Student: The target is a choloylglycine hydrolase/NAAA C-terminal domain-containing protein from Enterobacteriaceae, with this sequence: MCTGFMYNNKPAYITKAESRVDSYLSNSYGPGKCGISPAEQGHWDMECQRHSGKLVLKYAVYPADKAPYAVATDYYLVAVNDEAKKSATMGLMRYLKIDTGVQKG

The starting binder is an antibody Fv, numbered sequentially along each chain: VH: QVQLVQSGAEVKKPGASVKVSCKASGYSFTFNLMEWVRQAPRQGLEWMGEIAPLEGLTRLNQKFKDRVTMTRDTSTSTVYMELSSLRSEDTAVYYCARSKGPIPLAYWGQGTLVTVSS VL: DIVMTQTPLSLSVTPGQPASISCRSSQSLLYKYDYYQLYWYLHKPGQPPQLLIYEASNRFSGVPDRFSGSGSGTDFTLKISRVEAEDVGVYYCMQDSDDSSTFGGGTKVEIK

Here is the predicted structure of the unmutated complex.
Amino acid sequence: MCTGFMYNNKPAYITKAESRVDSYLSNSYGPGKCGISPAEQGHWDMECQRHSGKLVLKYAVYPADKAPYAVATDYYLVAVNDEAKKSATMGLMRYLKIDTGVQKG
Amino acid sequence: QVQLVQSGAEVKKPGASVKVSCKASGYSFTFNLMEWVRQAPRQGLEWMGEIAPLEGLTRLNQKFKDRVTMTRDTSTSTVYMELSSLRSEDTAVYYCARSKGPIPLAYWGQGTLVTVSS
Amino acid sequence: DIVMTQTPLSLSVTPGQPASISCRSSQSLLYKYDYYQLYWYLHKPGQPPQLLIYEASNRFSGVPDRFSGSGSGTDFTLKISRVEAEDVGVYYCMQDSDDSSTFGGGTKVEIK
């Protein structure tokens, strides 16, 4: 298995998700980096750093057909840690329809 | 300096439509939400909805969703709010306001008086 | 929709005296992460509204330190430590944590 090619050979929907999260997250949190890697369950993990690495936001990225609701994109996002869950309602991030695992009343 | 300049006052008859413009300057137009709030005479503030200018996606108050349309023109940094099937109850001052990152309604336009009278 | 109830409906305050305005939501706002999408605005006569407090307790840029916000869950408070003539107007709380943003009914502050 060529592990380097796994990281460089990501599906187009992963590239779209990474770009949009990075852009909208930068709007709410300022500049930083997002890293992306495949996970064993067939999804991809995205980790974004903000505030010079002091703030870490973790997301899982799935193809749209895994979403439990209709999405407008070919990807579906799940917030993994508390900071990512908080991000889901912050400004433009709301329009990414990030699944936090908690239904709002 | 952030500026939101709205179109001028309008007088309309019941059943007509009105389209209010909000021209923005001094910030990143496409990466900040634009929102609309109105205030009828002797009433409180009422949120009408918002638009995300990059993709034109909206979140609308259910009360208005059938009568309100929000659009933008990124080349002129202008947002529009159109309210159709006007009633006398729609007489109000209509404000645009933009977000500052995650903070809603951070900077406000001067307001546009719309009067609906028979 | 989340209903925001403000009390009192109006205040008449002697200059230099404190004022306190209460805002109660019909359901708990987003507090699981010690974070509330709860905001305070002032609508002065002849001016557009202006933001005072964001995320329940943070003063917006340019807002004097005599204004402070606090609260959690369903109960939030705006305090003015010493009311000045320029503070006259109607104060509104607003929530931004569900499908629609909603304002409280407003609290009119006047100088006695």

What does the site look like?

Tutor: None of these binders has been made or tested, so every structure and binding effect is a prediction. The site is mostly helical. Target Tyr95 is surrounded by VH Leu33, Glu50, Ala52 and Leu57, while target Arg94 meets VH Arg59 and VL Asp96. VH Phe31, Leu54 and Glu55 reach a second stretch, which holds target Arg20, Tyr24 and Asn27. CDR-L1 lies against target Lys85, Lys86, Thr89 and Met90.

Student: Suppose I claim that VH p.Ser99Tyr makes a better binder than the start. Do you agree?

Tutor: I agree, it is predicted to bind better, and it becomes the incumbent, the design that later mutations build on. VH Ser99, in CDR-H3, has no stable contact, whereas tyrosine rests against target Gly91. Glycine has no side chain, so it plausibly leaves room for a flat ring. The pose also shifts: VH Asn32 and Glu55 gain hydrogen bonds to target Asn27 and Tyr24, respectively, while VH Pro102, VL Tyr33 and VL Gln37 each lose a contact. The benefit may therefore extend beyond the ring itself.

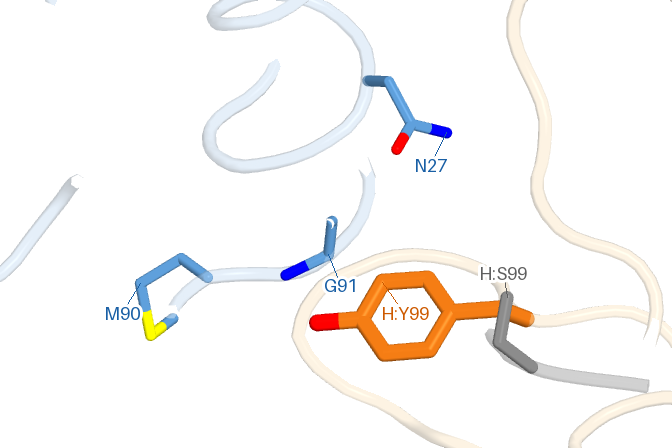
VH p.Ser99Tyr, with the old side chain gray, the new one orange, and target Asn27, Met90 and Gly91 blue. In every panel, a dashed line is a polar contact in that particular model; a bond that most other predictions lack is treated as absent in the text.

Student: What does VL p.Tyr35Asp do to binding?

Tutor: Nothing notable; predicted binding holds steady. In the incumbent's shifted pose, this CDR-L1 tyrosine has no lasting contact with the target, and aspartate makes none either. The mutation is not kept.

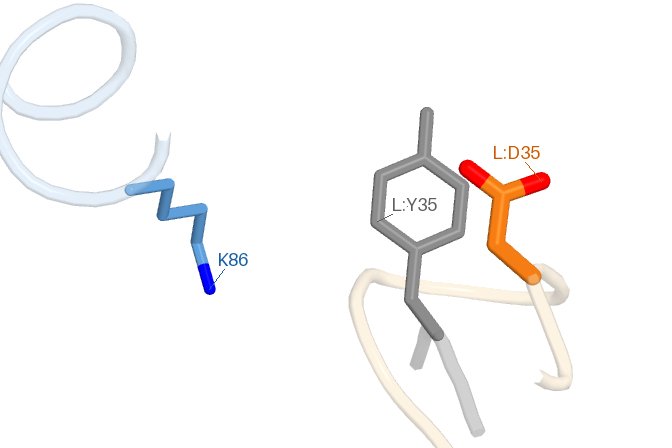
VL p.Tyr35Asp beside target Lys86.

Student: Does a candidate combining VH p.Leu33Glu, p.Arg59Met and p.Tyr99Asn gain or lose affinity?

Tutor: It loses a great deal of predicted affinity. In the incumbent, VH Leu33 touches target Gly91, Leu92 and Tyr95, VH Arg59 touches target Arg94, and VH Tyr99 covers target Gly91. The candidate has no reliable pose, so its contacts are unknown. Putting a charge in leucine's hydrophobic surroundings could be costly, but no single mutation can be blamed.

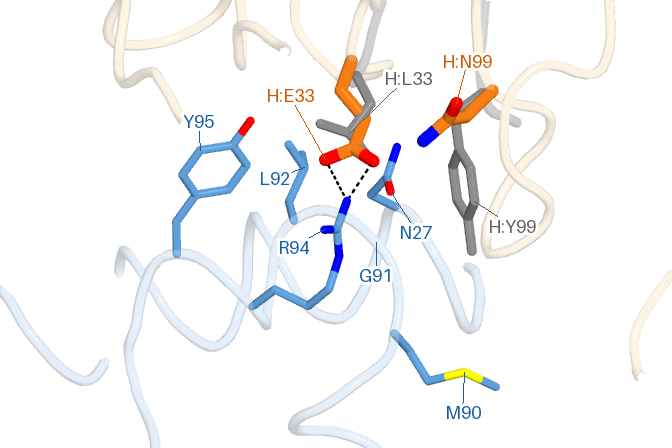
VH p.Leu33Glu and p.Tyr99Asn with target Gly91, Leu92, Tyr95 and their neighbors.

Student: Briefly, what is the expected effect of VH p.Glu50Val?

Tutor: It is expected to diminish binding sharply. VH Glu50, in CDR-H2, both lies against target Tyr95 and hydrogen-bonds to it. Valine is shorter and its side chain cannot form that bond, which may be why no convincing complex emerges.

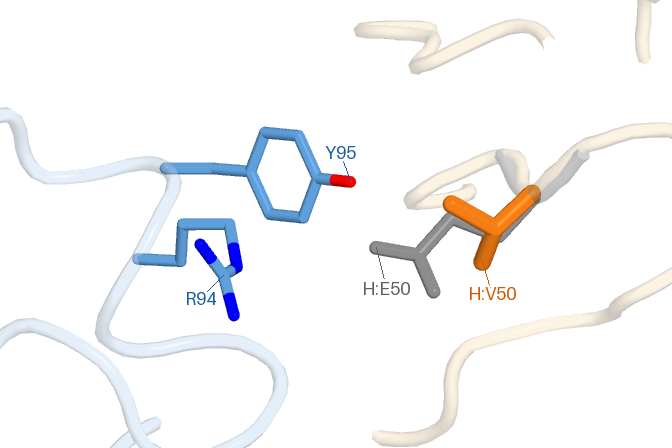
VH p.Glu50Val overlaid on the incumbent's pose, with target Arg94 and Tyr95.

Student: My claim is that VH p.Tyr99Leu beats the incumbent. Agree or disagree?

Tutor: Disagree; it is predicted to bind far worse. The ring over target Gly91 is gone, and the candidate cannot be placed with confidence. Hydrophobicity alone seems insufficient here, perhaps because branched leucine fits poorly where a flat ring lies.

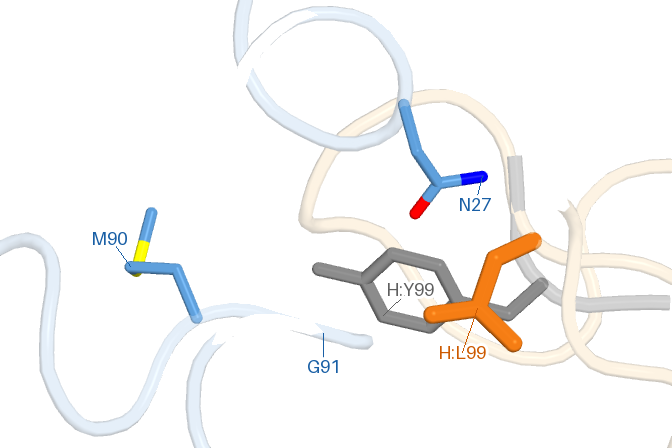
VH p.Tyr99Leu with target Asn27, Met90 and Gly91.

Student: What does VH p.Arg59Tyr do to binding?

Tutor: It greatly weakens predicted binding. VH Arg59, in CDR-H2, sits against target Arg94, and two nearby positive charges look like a flaw. Yet arginines can stack, and nearby acidic residues can offset their repulsion. Tyrosine may upset such an arrangement, though its pose is too uncertain to tell.

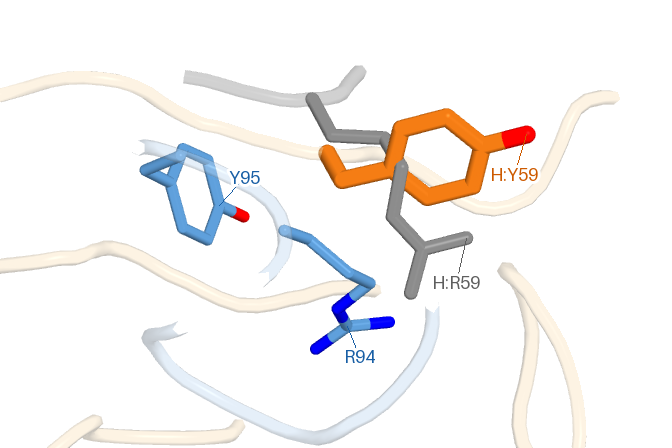
VH p.Arg59Tyr with target Arg94 and Tyr95.

Student: Is affinity gained or lost with VH p.Glu50Phe, p.Leu57Phe and p.Tyr99Leu together?

Tutor: Much of the computed affinity is lost. VH Glu50 and Leu57 both flank target Tyr95 in the incumbent, and two added rings might crowd it, but there is no dependable pose to inspect. Since VH p.Tyr99Leu is very damaging alone, this says little about either phenylalanine.

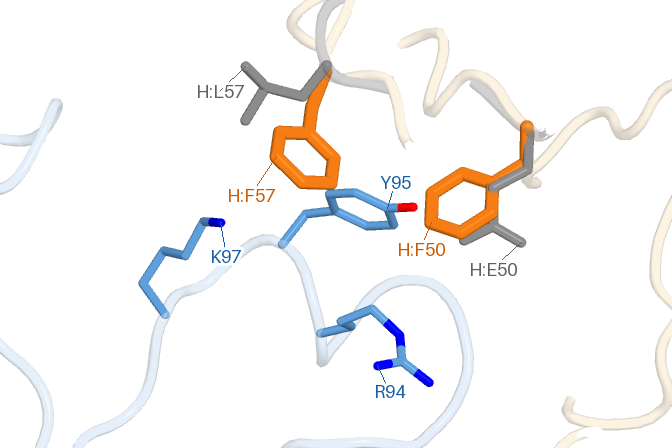
VH p.Glu50Phe and p.Leu57Phe overlaid on the incumbent's pose, with target Arg94, Tyr95 and Lys97.

Student: What effect should I expect from VH p.Glu55Asp?

Tutor: Expect much weaker binding. VH Glu55, in CDR-H2, leans on target Tyr24 and hydrogen-bonds to it, while the aspartate candidate has no clear placement. The charge is unchanged but the side chain is one methylene shorter, which suggests that reach matters.

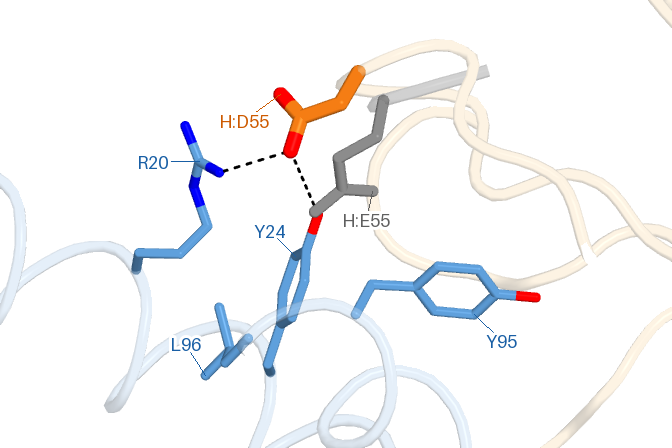
VH p.Glu55Asp with target Arg20, Tyr24, Tyr95 and Leu96.

Student: Would you agree that VH p.Leu33Phe improves on the incumbent?

Tutor: No, it is modelled as binding far worse. VH Leu33, in CDR-H1, nestles among target Gly91, Leu92 and Tyr95. Phenylalanine is also hydrophobic, but may be too large and rigid for that space. Without a trustworthy pose, crowding remains an inference.

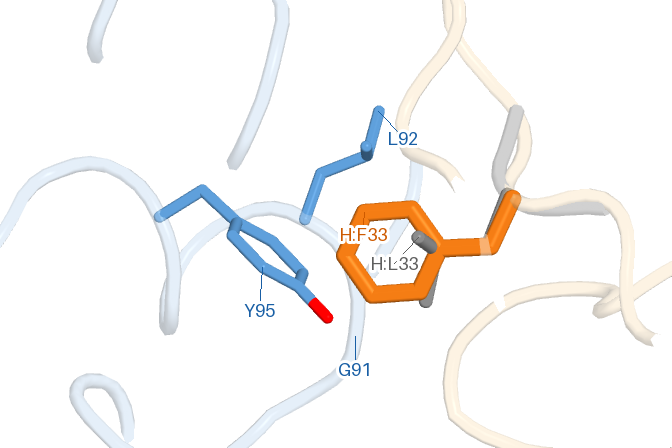
VH p.Leu33Phe overlaid on the incumbent's pose, with target Gly91, Leu92 and Tyr95.

Student: How does VH p.Glu50Ile affect binding?

Tutor: It weakens predicted binding severely and leaves the pose unresolved. Isoleucine offers more hydrophobic surface than valine, but likewise cannot hydrogen-bond to target Tyr95. Both results suggest a need for glutamate's polar tip or its unbranched stem.

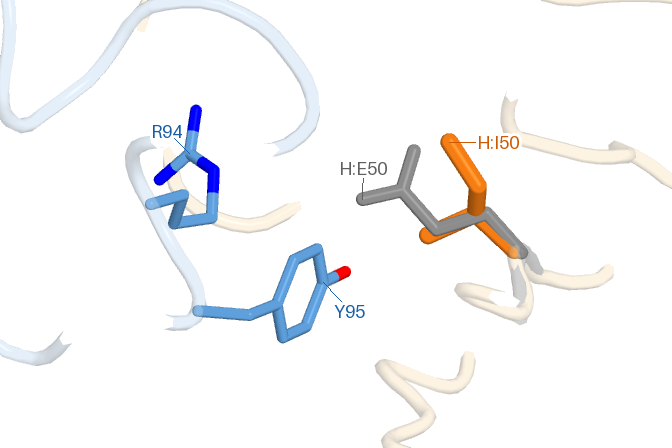
VH p.Glu50Ile overlaid on the incumbent's pose, with target Arg94 and Tyr95.

Student: Does VH p.Tyr99Gly gain or lose affinity?

Tutor: It loses predicted affinity, though less drastically than leucine does there. The contact with target Gly91 disappears, but VH Pro102 now meets target Ser28 and Met90, and VL Gln37 hydrogen-bonds to the backbone of target Thr89. An empty space may be easier to accommodate than a badly shaped side chain. The incumbent keeps its tyrosine.

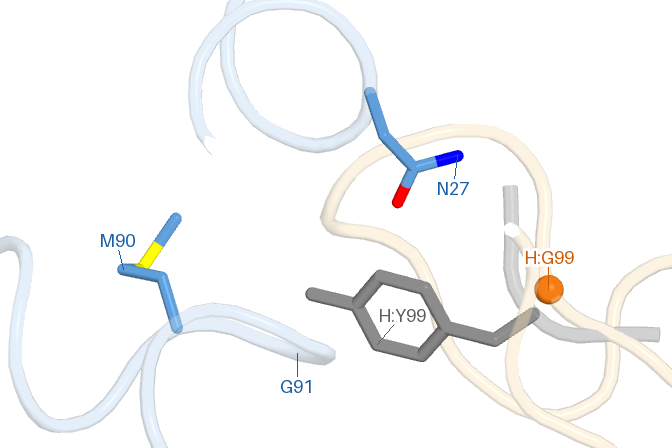
VH p.Tyr99Gly with target Asn27, Met90 and Gly91.

Student: In short, what is expected from VH p.Arg59Gly, p.Tyr99His and p.Gly101Asn together?

Tutor: Binding is expected to fall steeply. The candidate replaces residues touching target Arg94 and Gly91, and adds a side chain where VH Gly101 of CDR-H3 only grazes target Asn27 and Ser28. No credible pose results, and the three effects cannot be separated.

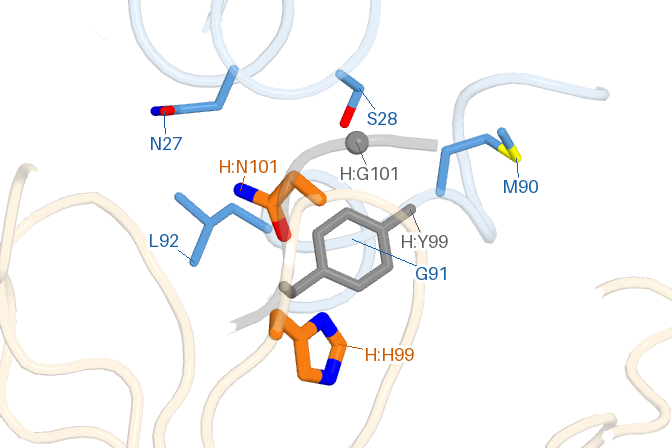
VH p.Gly101Asn and p.Tyr99His with target Asn27, Ser28, Met90, Gly91 and Leu92.

Student: I claim that VH p.Pro102Leu binds better than the incumbent. Agree or disagree?

Tutor: Agree, it is predicted to bind far better, and it becomes the incumbent, retaining VH Tyr99. Proline at this CDR-H3 position just brushes target Ser28, whereas leucine settles against target Ser28, Tyr29 and Met90. Its longer hydrophobic side chain probably fills space between the two target stretches, and removing proline may let the loop adjust. The pose shifts too. VH Phe31 gains packing against target Asn27, and VL Gln37 hydrogen-bonds to target Arg94 and the Thr89 backbone. Meanwhile, VH Asn32 loses its bond to target Asn27, and VH Glu55 lets go of target Tyr24.

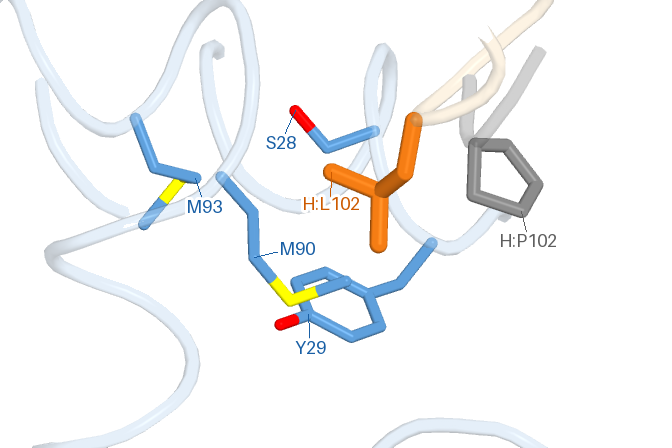
VH p.Pro102Leu with target Ser28, Tyr29, Met90 and Met93.

Student: What does VH p.Arg59Tyr do in this incumbent?

Tutor: It again weakens predicted binding greatly, with no settled pose. Here VH Arg59 is merely near the like charge of target Arg94, so the contacts do not explain its value. The arginine stays.

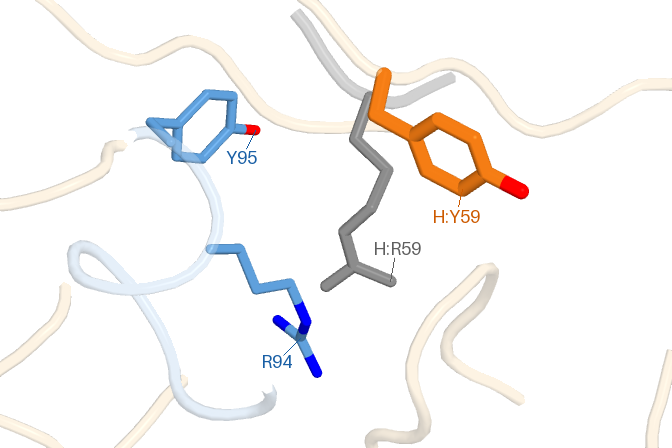
VH p.Arg59Tyr overlaid on the incumbent's pose, with target Arg94 and Tyr95.

Student: Does combining VH p.Phe31Met with VL p.Tyr35Asp and VL p.Ser101Ala gain or lose affinity?

Tutor: It gains predicted affinity, and all three mutations are kept. In CDR-H1, VH Met31 preserves phenylalanine's packing against target Ser23 and Tyr24, and the contact with target Asn27 becomes a backbone hydrogen bond. VL Tyr35 touches target Lys86 and Met90 in the outgoing incumbent; aspartate keeps the lysine contact and adds a salt bridge to it. VL position 101, in CDR-L3, has no stable contact either way.

Elsewhere, VH Glu55 regains target Tyr24, while VH Tyr99, VH Leu102 and VL Gln37 lose contacts with target Gly91, Tyr29 and the Thr89 backbone, respectively. The changed pose may give the previously neutral aspartate a partner, but no one mutation can take the credit.

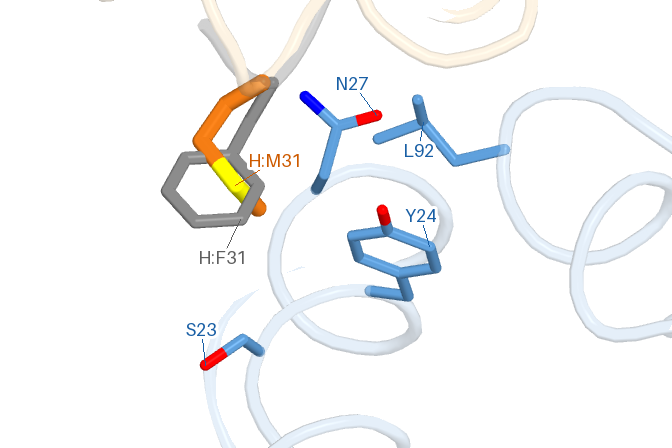
VH p.Phe31Met with target Ser23, Tyr24, Asn27 and Leu92.

Student: Which design is best overall?

Tutor: That candidate, which is predicted to bind far better than the start. It carries VH p.Phe31Met, p.Ser99Tyr and p.Pro102Leu, plus VL p.Tyr35Asp and p.Ser101Ala. Its sequence is: VH: QVQLVQSGAEVKKPGASVKVSCKASGYSFTMNLMEWVRQAPRQGLEWMGEIAPLEGLTRLNQKFKDRVTMTRDTSTSTVYMELSSLRSEDTAVYYCARYKGLIPLAYWGQGTLVTVSS VL: DIVMTQTPLSLSVTPGQPASISCRSSQSLLYKYDDYQLYWYLHKPGQPPQLLIYEASNRFSGVPDRFSGSGSGTDFTLKISRVEAEDVGVYYCMQDSDDSATFGGGTKVEIK

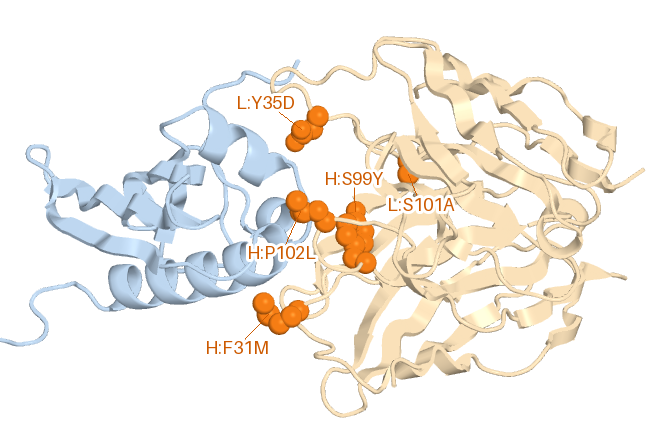
The whole final complex, with the target pale blue, the binder pale orange, and side chains that differ from the start as orange spheres.

Student: So what does this target want from a binder?

Tutor: The predictions favor a snug enclosure for target Tyr95, formed by VH Leu33, Ala52, Leu57 and a hydrogen-bonding Glu50. In CDR-H3, they favor leucine at VH 102, reaching target Ser28 and Met90, and tyrosine at VH 99, although its contact with target Gly91 does not persist in the final design. They also favor a long acidic side chain at VH 55 for target Arg20 and Tyr24, and arginine at VH 59 despite the neighboring positive charge. VH Met31 against target Ser23 and Tyr24, and VL Asp35 against target Lys86, are supported only as part of a combination.

They argue against branched hydrophobic residues at VH 50, a bulky ring at VH 33, a shortened acid at VH 55, tyrosine at VH 59, and leucine or glycine at VH 99.